The target was a PIN domain-containing protein from Micrococcales.

Target sequence: MALVYFDSAAILSLIVESPRTRLARRLWHGADLIATAHVARVQVPAALAQARRAGLIGEAGLDSSLATWRGVLDASYVLEAGPDLSDRAAGLVLEHDLRSDDAWHLAAAEKLLSGGGIGALWDERLSRAVAELGLRNVH

Starting minibinder sequence: MEDLFLSSNSRSPIRYRMFRRFLAENGYDPDDVDLDDPELFEEFIKKMAKRIGMSEDELREILEQR

A model of the two together, with the target as the first chain:
């Protein structure tokens, strides 16, 4: 696989055991380049903290998950917000009734997958917009 | 989870991952190549940019991200 885009939900499947962890690992190991959007820098730690509060992981589990997240982040290309990406994300909010955080992922994936590659866009809030944009998404 | 990372002393894990995959894909022995060879690096950039579907300049920029 050439480029694989991961949203924060797909990244979380790499870090915390889920029904799609096996698929997430296959995509991770098969990719030449792994990419995500800048919002994942906050979204992933926020979700791990919530998992801890919900009792899905313990304190040691949170520490190890954050260490794994650091490794994922270091090995991933993070597309930062710029004027062109911001403008596209704003348009997607209006076109698809998206939350701002979701629109950043969609805009980043659209840009990065334009030359080929596949998405792992697993946040349920993105499903309709991913389909409407015709993004190549594995789930 | 140990297998998620191609762990080394590399300052650019993205570059390390891509370069090792390029070497394997093109039949290079990592122990036998000159890693500072500018012609090898240009071949890497050209082939990998085409493979992932972006310009060579975009790829160079990605490999310099912190």
């Amino acid at each position: 696989m050439a480029l694989v885009y991961f949203d924060s939900a797909a990244i979380l499947s790499l870090i915390v055991e889920s029904p799609r962890t096996r698929l997430a690992r296959r995509l991770w190991h098969g990719a030449d380049l792994i990419a995500t959007a800048h919002v994942a820098r906050v979204q992933v730690p926020a979700a791990l903290a919530q998992a801890r509060r919900a009792g899905l992981i313990g304190e040691a589990g949170l520490d190890s998950s954050l260490a794994t997240w650091r490794g994922v982040l270091d090995a991933s290309y993070v597309l930062e917000a710029g004027p062109d990406l911001s403008d596209r994300a704003a348009g997607l909010v209006l076109e698809h009734d998206l939350r701002s955080d979701d629109a950043w992922h969609l805009a980043a994936a659209e840009k990065l997958l334009s030359g080929g590659g596949i998405g792992a866009l697993w946040d349920e809030r993105l499903s309709r917009a991913v389909a409407e944009l015709g993004l190549r998404n594995v789930h | 989870m140990e297998d998620l990372f191609l762990s080394s002393n590399s300052r650019s894990p993205i570059r390390y991952r891509m370069f090792r995959r390029f070497l394997a894909e093109n039949g290079y022995d990592p122990d036998d190549v000159d890693l500072d060879d500018p012609e090898l690096f240009e071949e890497f950039i050209k082939k990998m940019a085409k493979r992932i579907g972006m310009s060579e300049d975009e790829l160079r920029e990605i490999l310099e991200q912190r």

All structures and binding outcomes described here were predicted by computation, and none was measured.

## Candidate 1

The binder received isoleucine in place of Phe5, valine in place of Ile52 and phenylalanine in place of Ile62. On the target, Phe5 had contacted Trp28, Gly71 and Val72; Ile52, Ala2 and Leu33; and Ile62, Leu33 and Tyr77. The combination was computed to be strongly unfavorable, yielding no reliable complex. Reshaping three hydrophobic contacts at once may have spoiled the fit.

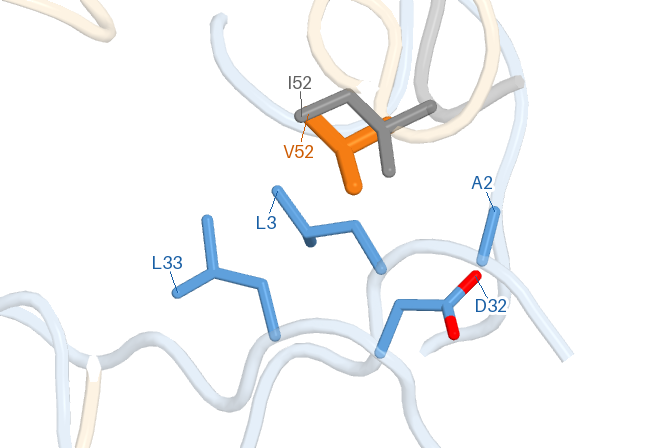
Valine in place of Ile52 (old side chain gray, new orange), with target Ala2, Leu3, Asp32 and Leu33 in blue. Here and below, any dashes link polar atoms that lie close in one sampled model; the text follows the consensus of the predictions, so the two can differ.

## Candidate 2

Serine stood in place of Met54, glutamine of Glu58, leucine of Ile62 and glutamate of Gln65. Only Ile62 had made substantial contact, with target Leu33 and Tyr77. Predicted binding diminished sharply, and the binder's placement became uncertain, leaving the cause unresolved.

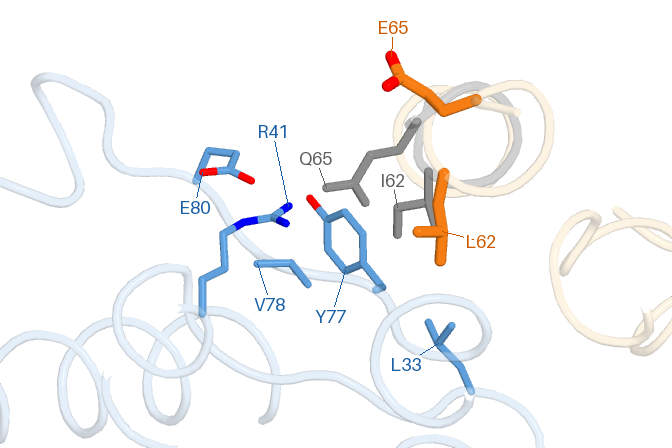
Leu62 and Glu65 overlaid on the earlier pose, near target Leu33, Tyr77 and Val78.

## Candidate 3

Isoleucine was put in place of Leu4, and leucine in place of both Met48 and Ile52. Leu4 had lain against target Trp28 with a backbone hydrogen bond, Met48 against target Asp32, and Ile52 against target Ala2 and Leu33. This was a much poorer predicted binder, without a dependable pose. Even conservative mutations alter side-chain shape, which may have mattered here.

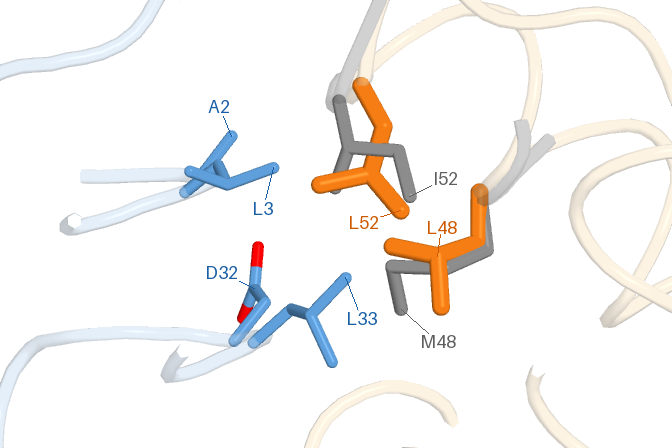
Leu48 and Leu52 beside target Ala2, Leu3, Asp32 and Leu33.

## Candidate 4

This candidate carried serine in place of Phe5, lysine in place of Pro13 and glutamate in place of Arg51. Phe5 had covered the target's Trp28 patch, Pro13 had touched target Asp74 and Ala75, and Arg51 had formed a salt bridge with target Asp32. The mutations were predicted to diminish binding greatly. No credible complex emerged, plausibly because an aromatic contact was removed and a charge attraction reversed.

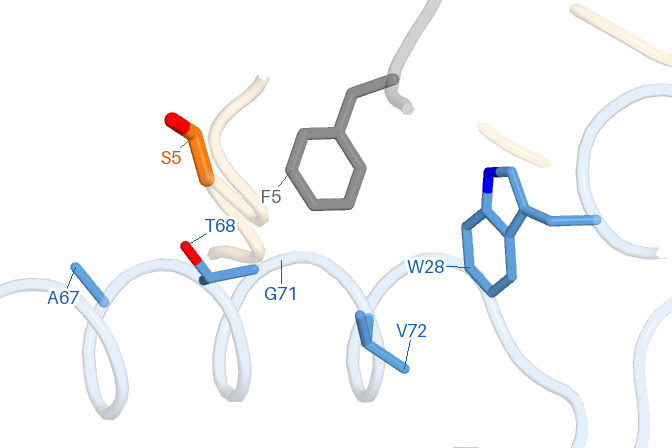
Ser5 overlaid on the earlier pose, near target Trp28, Gly71 and Val72.

## Candidate 5

Histidine was introduced in place of Phe5, lysine in place of Ile14 and valine in place of Ile62. The originals had contacted the target's Trp28 patch, Ala75 through Tyr77, and Leu33 and Tyr77, respectively. The result was computed to be unfavorable. Lys14 and Val62 retained those partners, but His5 found no stable contact, and binder residues 1, 3 and 4 lost interactions. The more polar ring probably anchored the N-terminal loop less well.

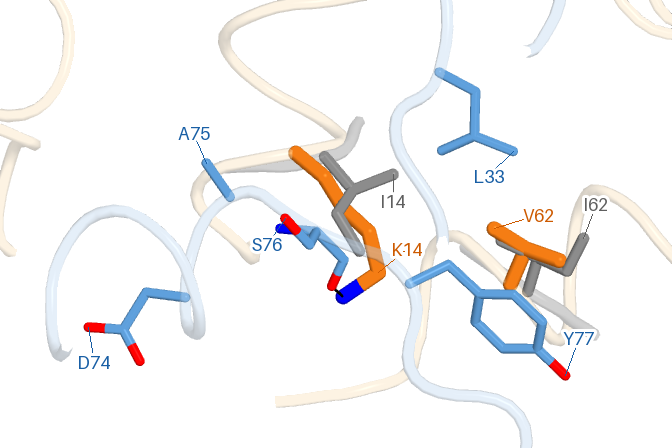
Lys14 and Val62 with target Leu33, Ala75, Ser76 and Tyr77.

## Candidate 6

The mutations were glycine in place of Asn9, lysine of Arg21, aspartate of Glu25 and leucine of Ile52. Asn9 and Glu25 had no persistent partners. Arg21, in the first helix, had hydrogen-bonded to the target backbone from His29 to Ala31 and paired with target Asp32, while Ile52 had touched target Ala2 and Leu33.

Together they were predicted to boost binding, and this candidate became the parent sequence, the best so far and the basis for further mutation. Lys21 kept the salt bridge, Leu52 additionally reached target Leu3, and binder Arg17 and Met18 gained contacts with target Asp32. Fuller packing may have outweighed the lost hydrogen bonds of Arg21 and the like charge that Asp25 brought near target Asp32. Leu52 had also appeared in candidate 3, so it did not ensure a gain.

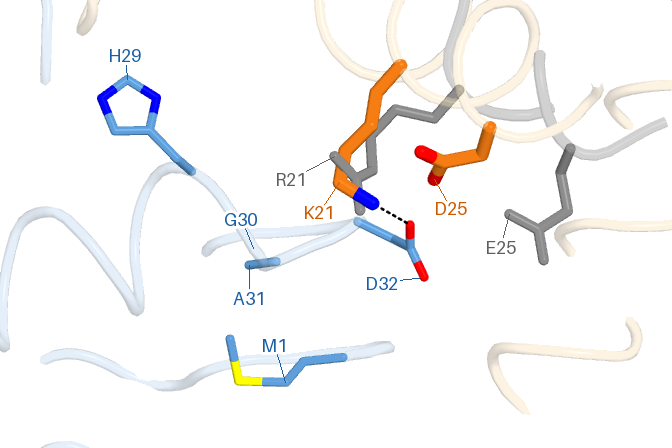
Lys21 and Asp25 near target Gly30, Ala31 and Asp32.

## Candidate 7

Alanine went in place of both Ser7 and Met18, and arginine in place of Met48. Ser7 had no lasting contact, whereas both methionines had touched target Asp32, and Met18 also target Leu33. This better predicted binder became the new parent sequence.

Arg48, in the second helix, added a salt bridge to target Asp32, while Ala18 only grazed the surface. Binder Leu4 gained contact with target Leu14, and Lys21 a hydrogen bond to the backbone of target Gly30, although Arg17 and Arg51 each lost an interaction with target Asp32. A cation probably suited this carboxylate better than methionine had, though the mutations were not tested separately.

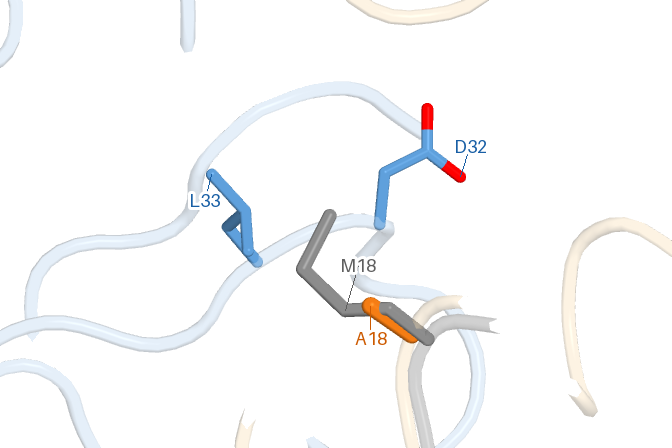
Ala18 beside target Asp32 and Leu33.

## Candidate 8

Methionine was tried in place of Phe19, glutamine in place of Asn26 and asparagine in place of Asp34. None of the originals had consistently touched the target. Predicted binding fell steeply, with no trustworthy pose, a result the interface contacts did not explain.

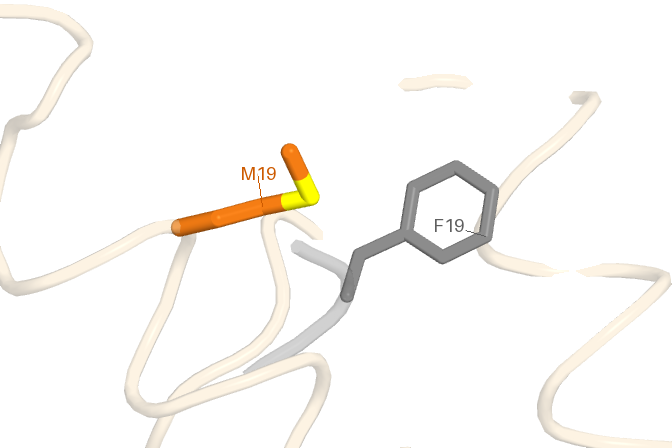
Met19 overlaid on the earlier pose, with no target residue close enough to draw.

## Candidate 9

Leucine stood in place of Ile14, lysine of Arg51 and alanine of Leu52. On the target, Ile14 had contacted Ala75 through Tyr77; Arg51, Asp32; and Leu52, Ala2, Leu3 and Leu33. The set was computed to be highly unfavorable and gave no well-defined complex. Alanine may have been too small to fill the hydrophobic site.

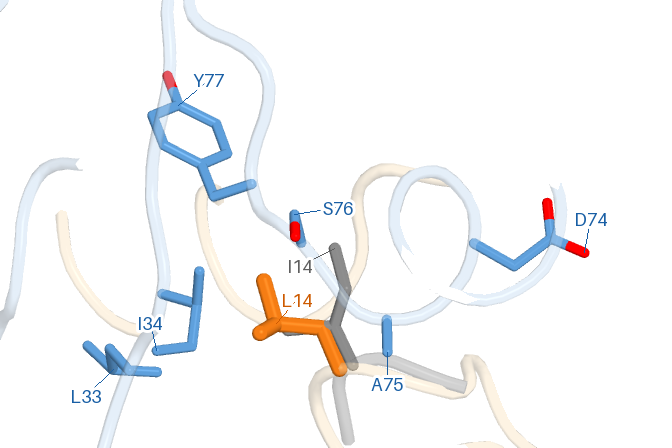
Leu14 near target Ala75, Ser76 and Tyr77.

## Candidate 10

This candidate had histidine in place of Asp3, glutamine of Arg17, methionine of Leu52 and phenylalanine of the non-contacting Arg66. Asp3 had paired with target Arg25, Arg17 had hydrogen-bonded to the backbone of target Trp28 and Ala31, and Leu52 had occupied the target's Leu33 patch. It was a far poorer predicted binder of uncertain orientation. Glutamine may have lacked the reach of arginine.

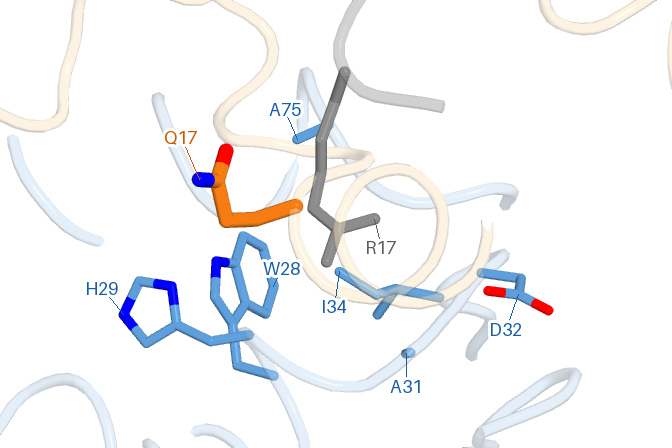
Gln17 overlaid on the earlier pose, near target Trp28, Ala31 and Ile34.

## Candidate 11

Lysine was put in place of Asp3, glutamate in place of Lys21 and leucine in place of Ile62. The first two had formed salt bridges with target Arg25 and Asp32, respectively, and Ile62 had met target Leu33 and Tyr77. The mutations were predicted to diminish binding severely. No reliable pose remained, perhaps because both attractions had become repulsions.

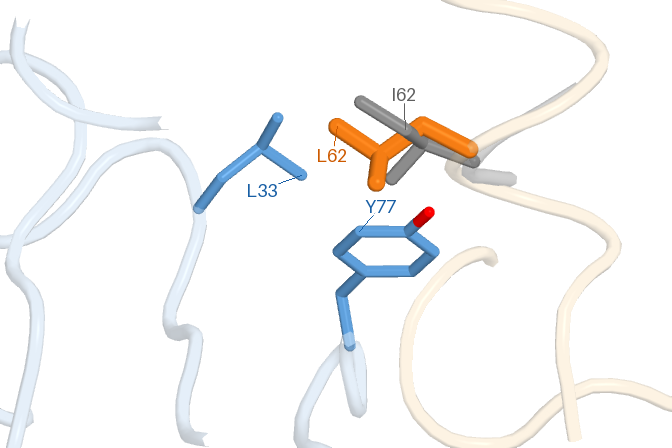
Leu62 overlaid on the earlier pose, beside target Leu33 and Tyr77.

## Candidate 12

The binder received glutamate in place of Asp3, asparagine of Arg51, serine of Ile62 and histidine of Gln65. Asp3 and Arg51 had formed salt bridges, Ile62 and Gln65 had flanked target Tyr77, and Gln65 had hydrogen-bonded to the backbone of target Val78. The computed effect was strongly unfavorable, and docking became uncertain. Losing both a positive charge and a hydrophobic contact probably contributed.

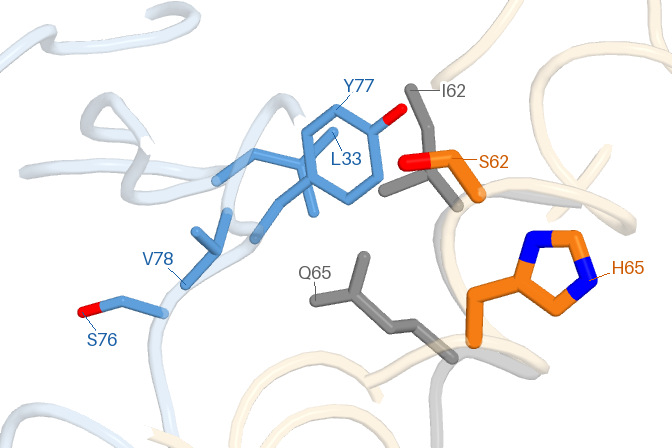
Ser62 and His65 overlaid on the earlier pose, near target Leu33, Tyr77 and Val78.

## Candidate 13

Asparagine went in place of both Asp3 and Pro13, leucine in place of Arg17 and lysine in place of Arg51. Their target partners had included Arg25, Asp74, the Trp28 and Ala31 backbone, and Asp32, respectively. Predicted binding was greatly diminished, with no convincing complex. A leucine side chain cannot donate the hydrogen bonds that Arg17 had supplied, which was one plausible cause.

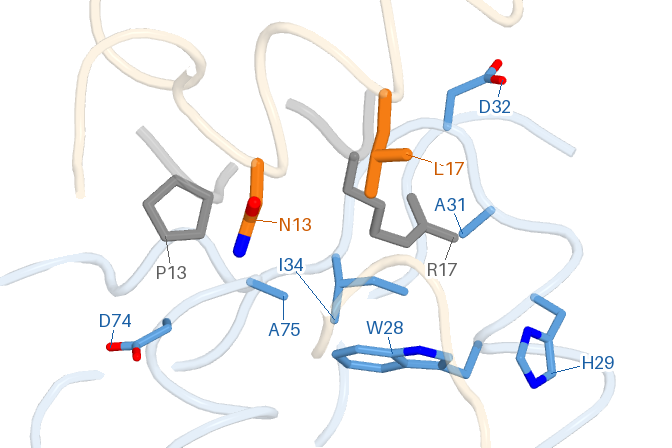
Leu17 and Asn13 near target Trp28, Ala31, Ile34 and Asp74.

## Candidate 14

Glycine was introduced in place of the non-contacting Ser10, arginine in place of Lys21 and lysine in place of Arg48. Both basic residues had paired with target Asp32. This was a much poorer predicted binder and could not be placed reliably. The cause was unclear, since charge was conserved and Arg21 had been accommodated in the starting design.

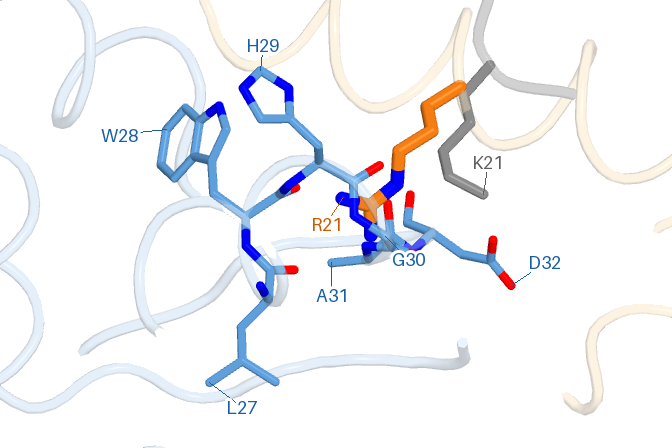
Arg21 overlaid on the earlier pose, near target Gly30, Ala31 and Asp32.

## Candidate 15

Lysine stood in place of both Leu4 and Arg48, isoleucine in place of Phe5 and aspartate in place of Arg51. Leu4 and Phe5 had enclosed target Trp28, and both arginines had paired with target Asp32. The combination was computed to be unfavorable. Lys48 preserved its salt bridge, but Lys4, Ile5 and Asp51 made no lasting contacts, and binder Met1 left target Ile15 and Thr68. The N-terminal loop apparently depended on its original hydrophobic pair.

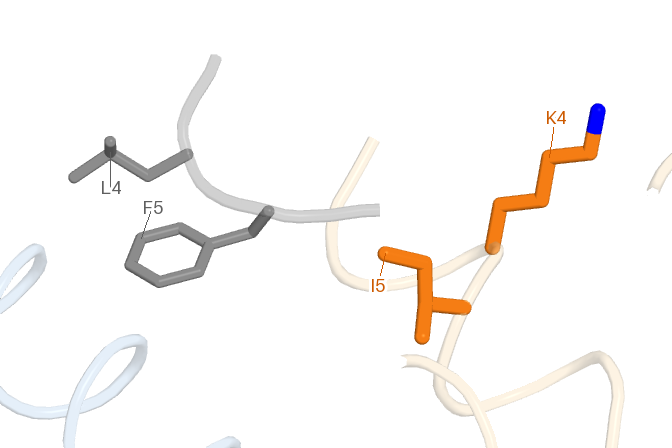
Lys4 and Ile5 with the old binder overlaid on the new pose, and no target residue close enough to draw.

## Candidate 16

Valine was tried in place of Ala18, lysine in place of Leu63 and alanine in place of Arg66. Ala18 and Leu63 had only brushed target Leu33, and Arg66 had no regular partner. The mutations were predicted to diminish binding sharply, leaving no dependable pose. The sparse original contacts offered no explanation.

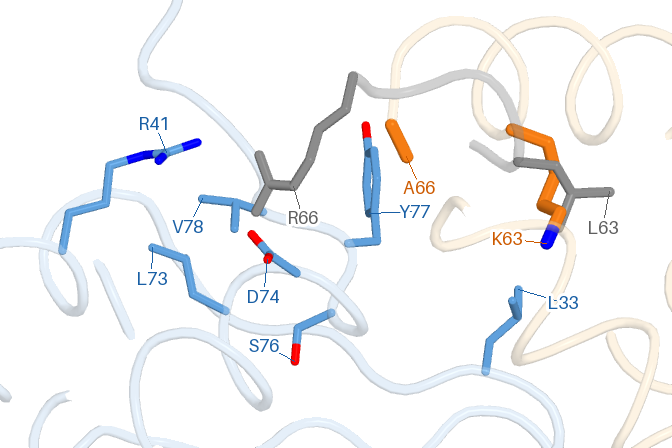
Lys63 and Ala66 overlaid on the earlier pose, near target Leu33, Ser76 and Tyr77.

## Candidate 17

The mutations were lysine in place of Leu4, methionine of Ile14, arginine of Lys21 and isoleucine of Gln65. On the target, these residues had engaged Leu14 and Trp28, Ala75 through Tyr77, Gly30 through Asp32, and Tyr77 and Val78, respectively. The result was a far poorer predicted binder with no settled pose. As in candidate 15, lysine may have been ill suited to the hydrophobic site at position 4.

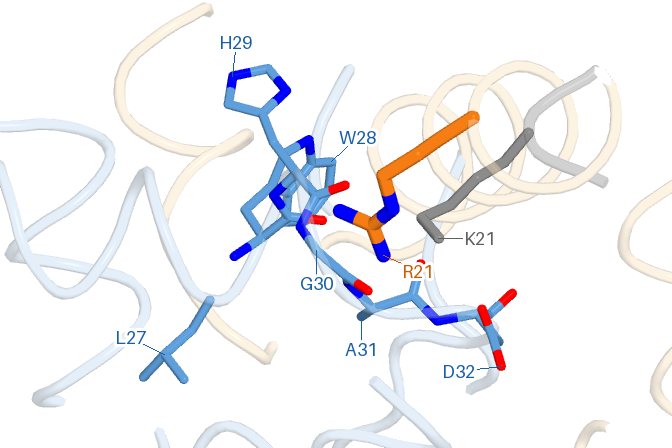
Arg21 overlaid on the earlier pose, beside target Gly30, Ala31 and Asp32.

## Candidate 18

Glycine went in place of Ser10, glutamate in place of Arg51 and arginine in place of Gln65. Ser10 had no stable partner, Arg51 had paired with target Asp32, and Gln65 had engaged target Tyr77 and Val78. The set was computed to be unfavorable. Glu51 brought a like charge near target Asp32, Arg65 kept the tyrosine contact without the backbone hydrogen bond, and binder Met1 and Leu4 lost interactions. Repulsion and the missing bonds probably both contributed.

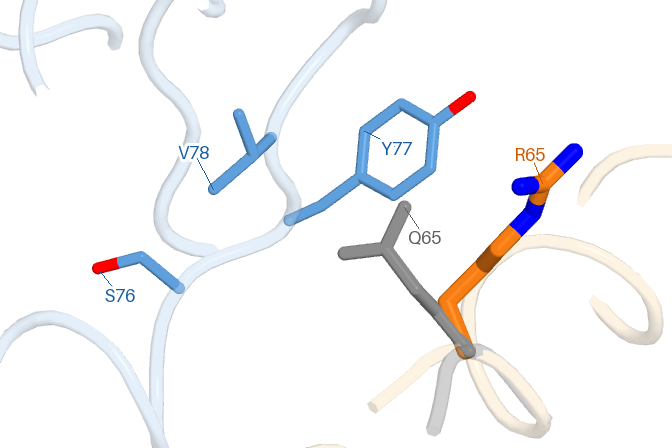
Arg65 beside target Ser76, Tyr77 and Val78.

## Final design and target preferences

Candidate 7 was the best overall, a far better predicted binder than the starting design, with a confidently modelled interface. It carried Ala7, Gly9, Ala18, Lys21, Asp25, Arg48 and Leu52.

Final sequence: MEDLFLASGSRSPIRYRAFRKFLADNGYDPDDVDLDDPELFEEFIKKRAKRLGMSEDELREILEQR

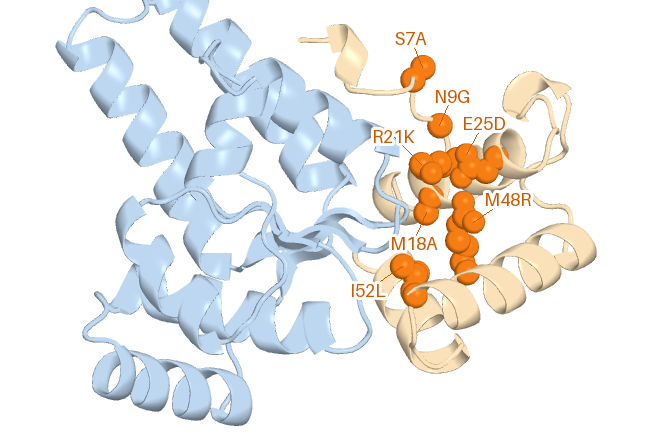
The final complex, with the target pale blue, the binder pale orange and the mutated side chains as orange spheres.

Because mutations were always combined, preferences at individual positions remained inferences. The predictions favored positive charge around target Asp32, supplied by binder Lys21, Arg48 and Arg51, with Arg17 hydrogen-bonding to the nearby target backbone. They favored hydrophobic side chains on either side: Leu4 and Phe5 against target Trp28, Ile14 along target Ala75 through Tyr77, and Leu52 and Ile62 around target Leu33. At the edges, the favored design paired Asp3 with target Arg25 and Gln65 with the backbone of target Val78.

The predictions disfavored candidates with acidic residues at binder positions 21 or 51, polar residues at 4 or 5, small ones at 52 or 62, or any tested replacement of Phe5 or Arg17. Conservative or non-contacting mutations could not be assumed harmless.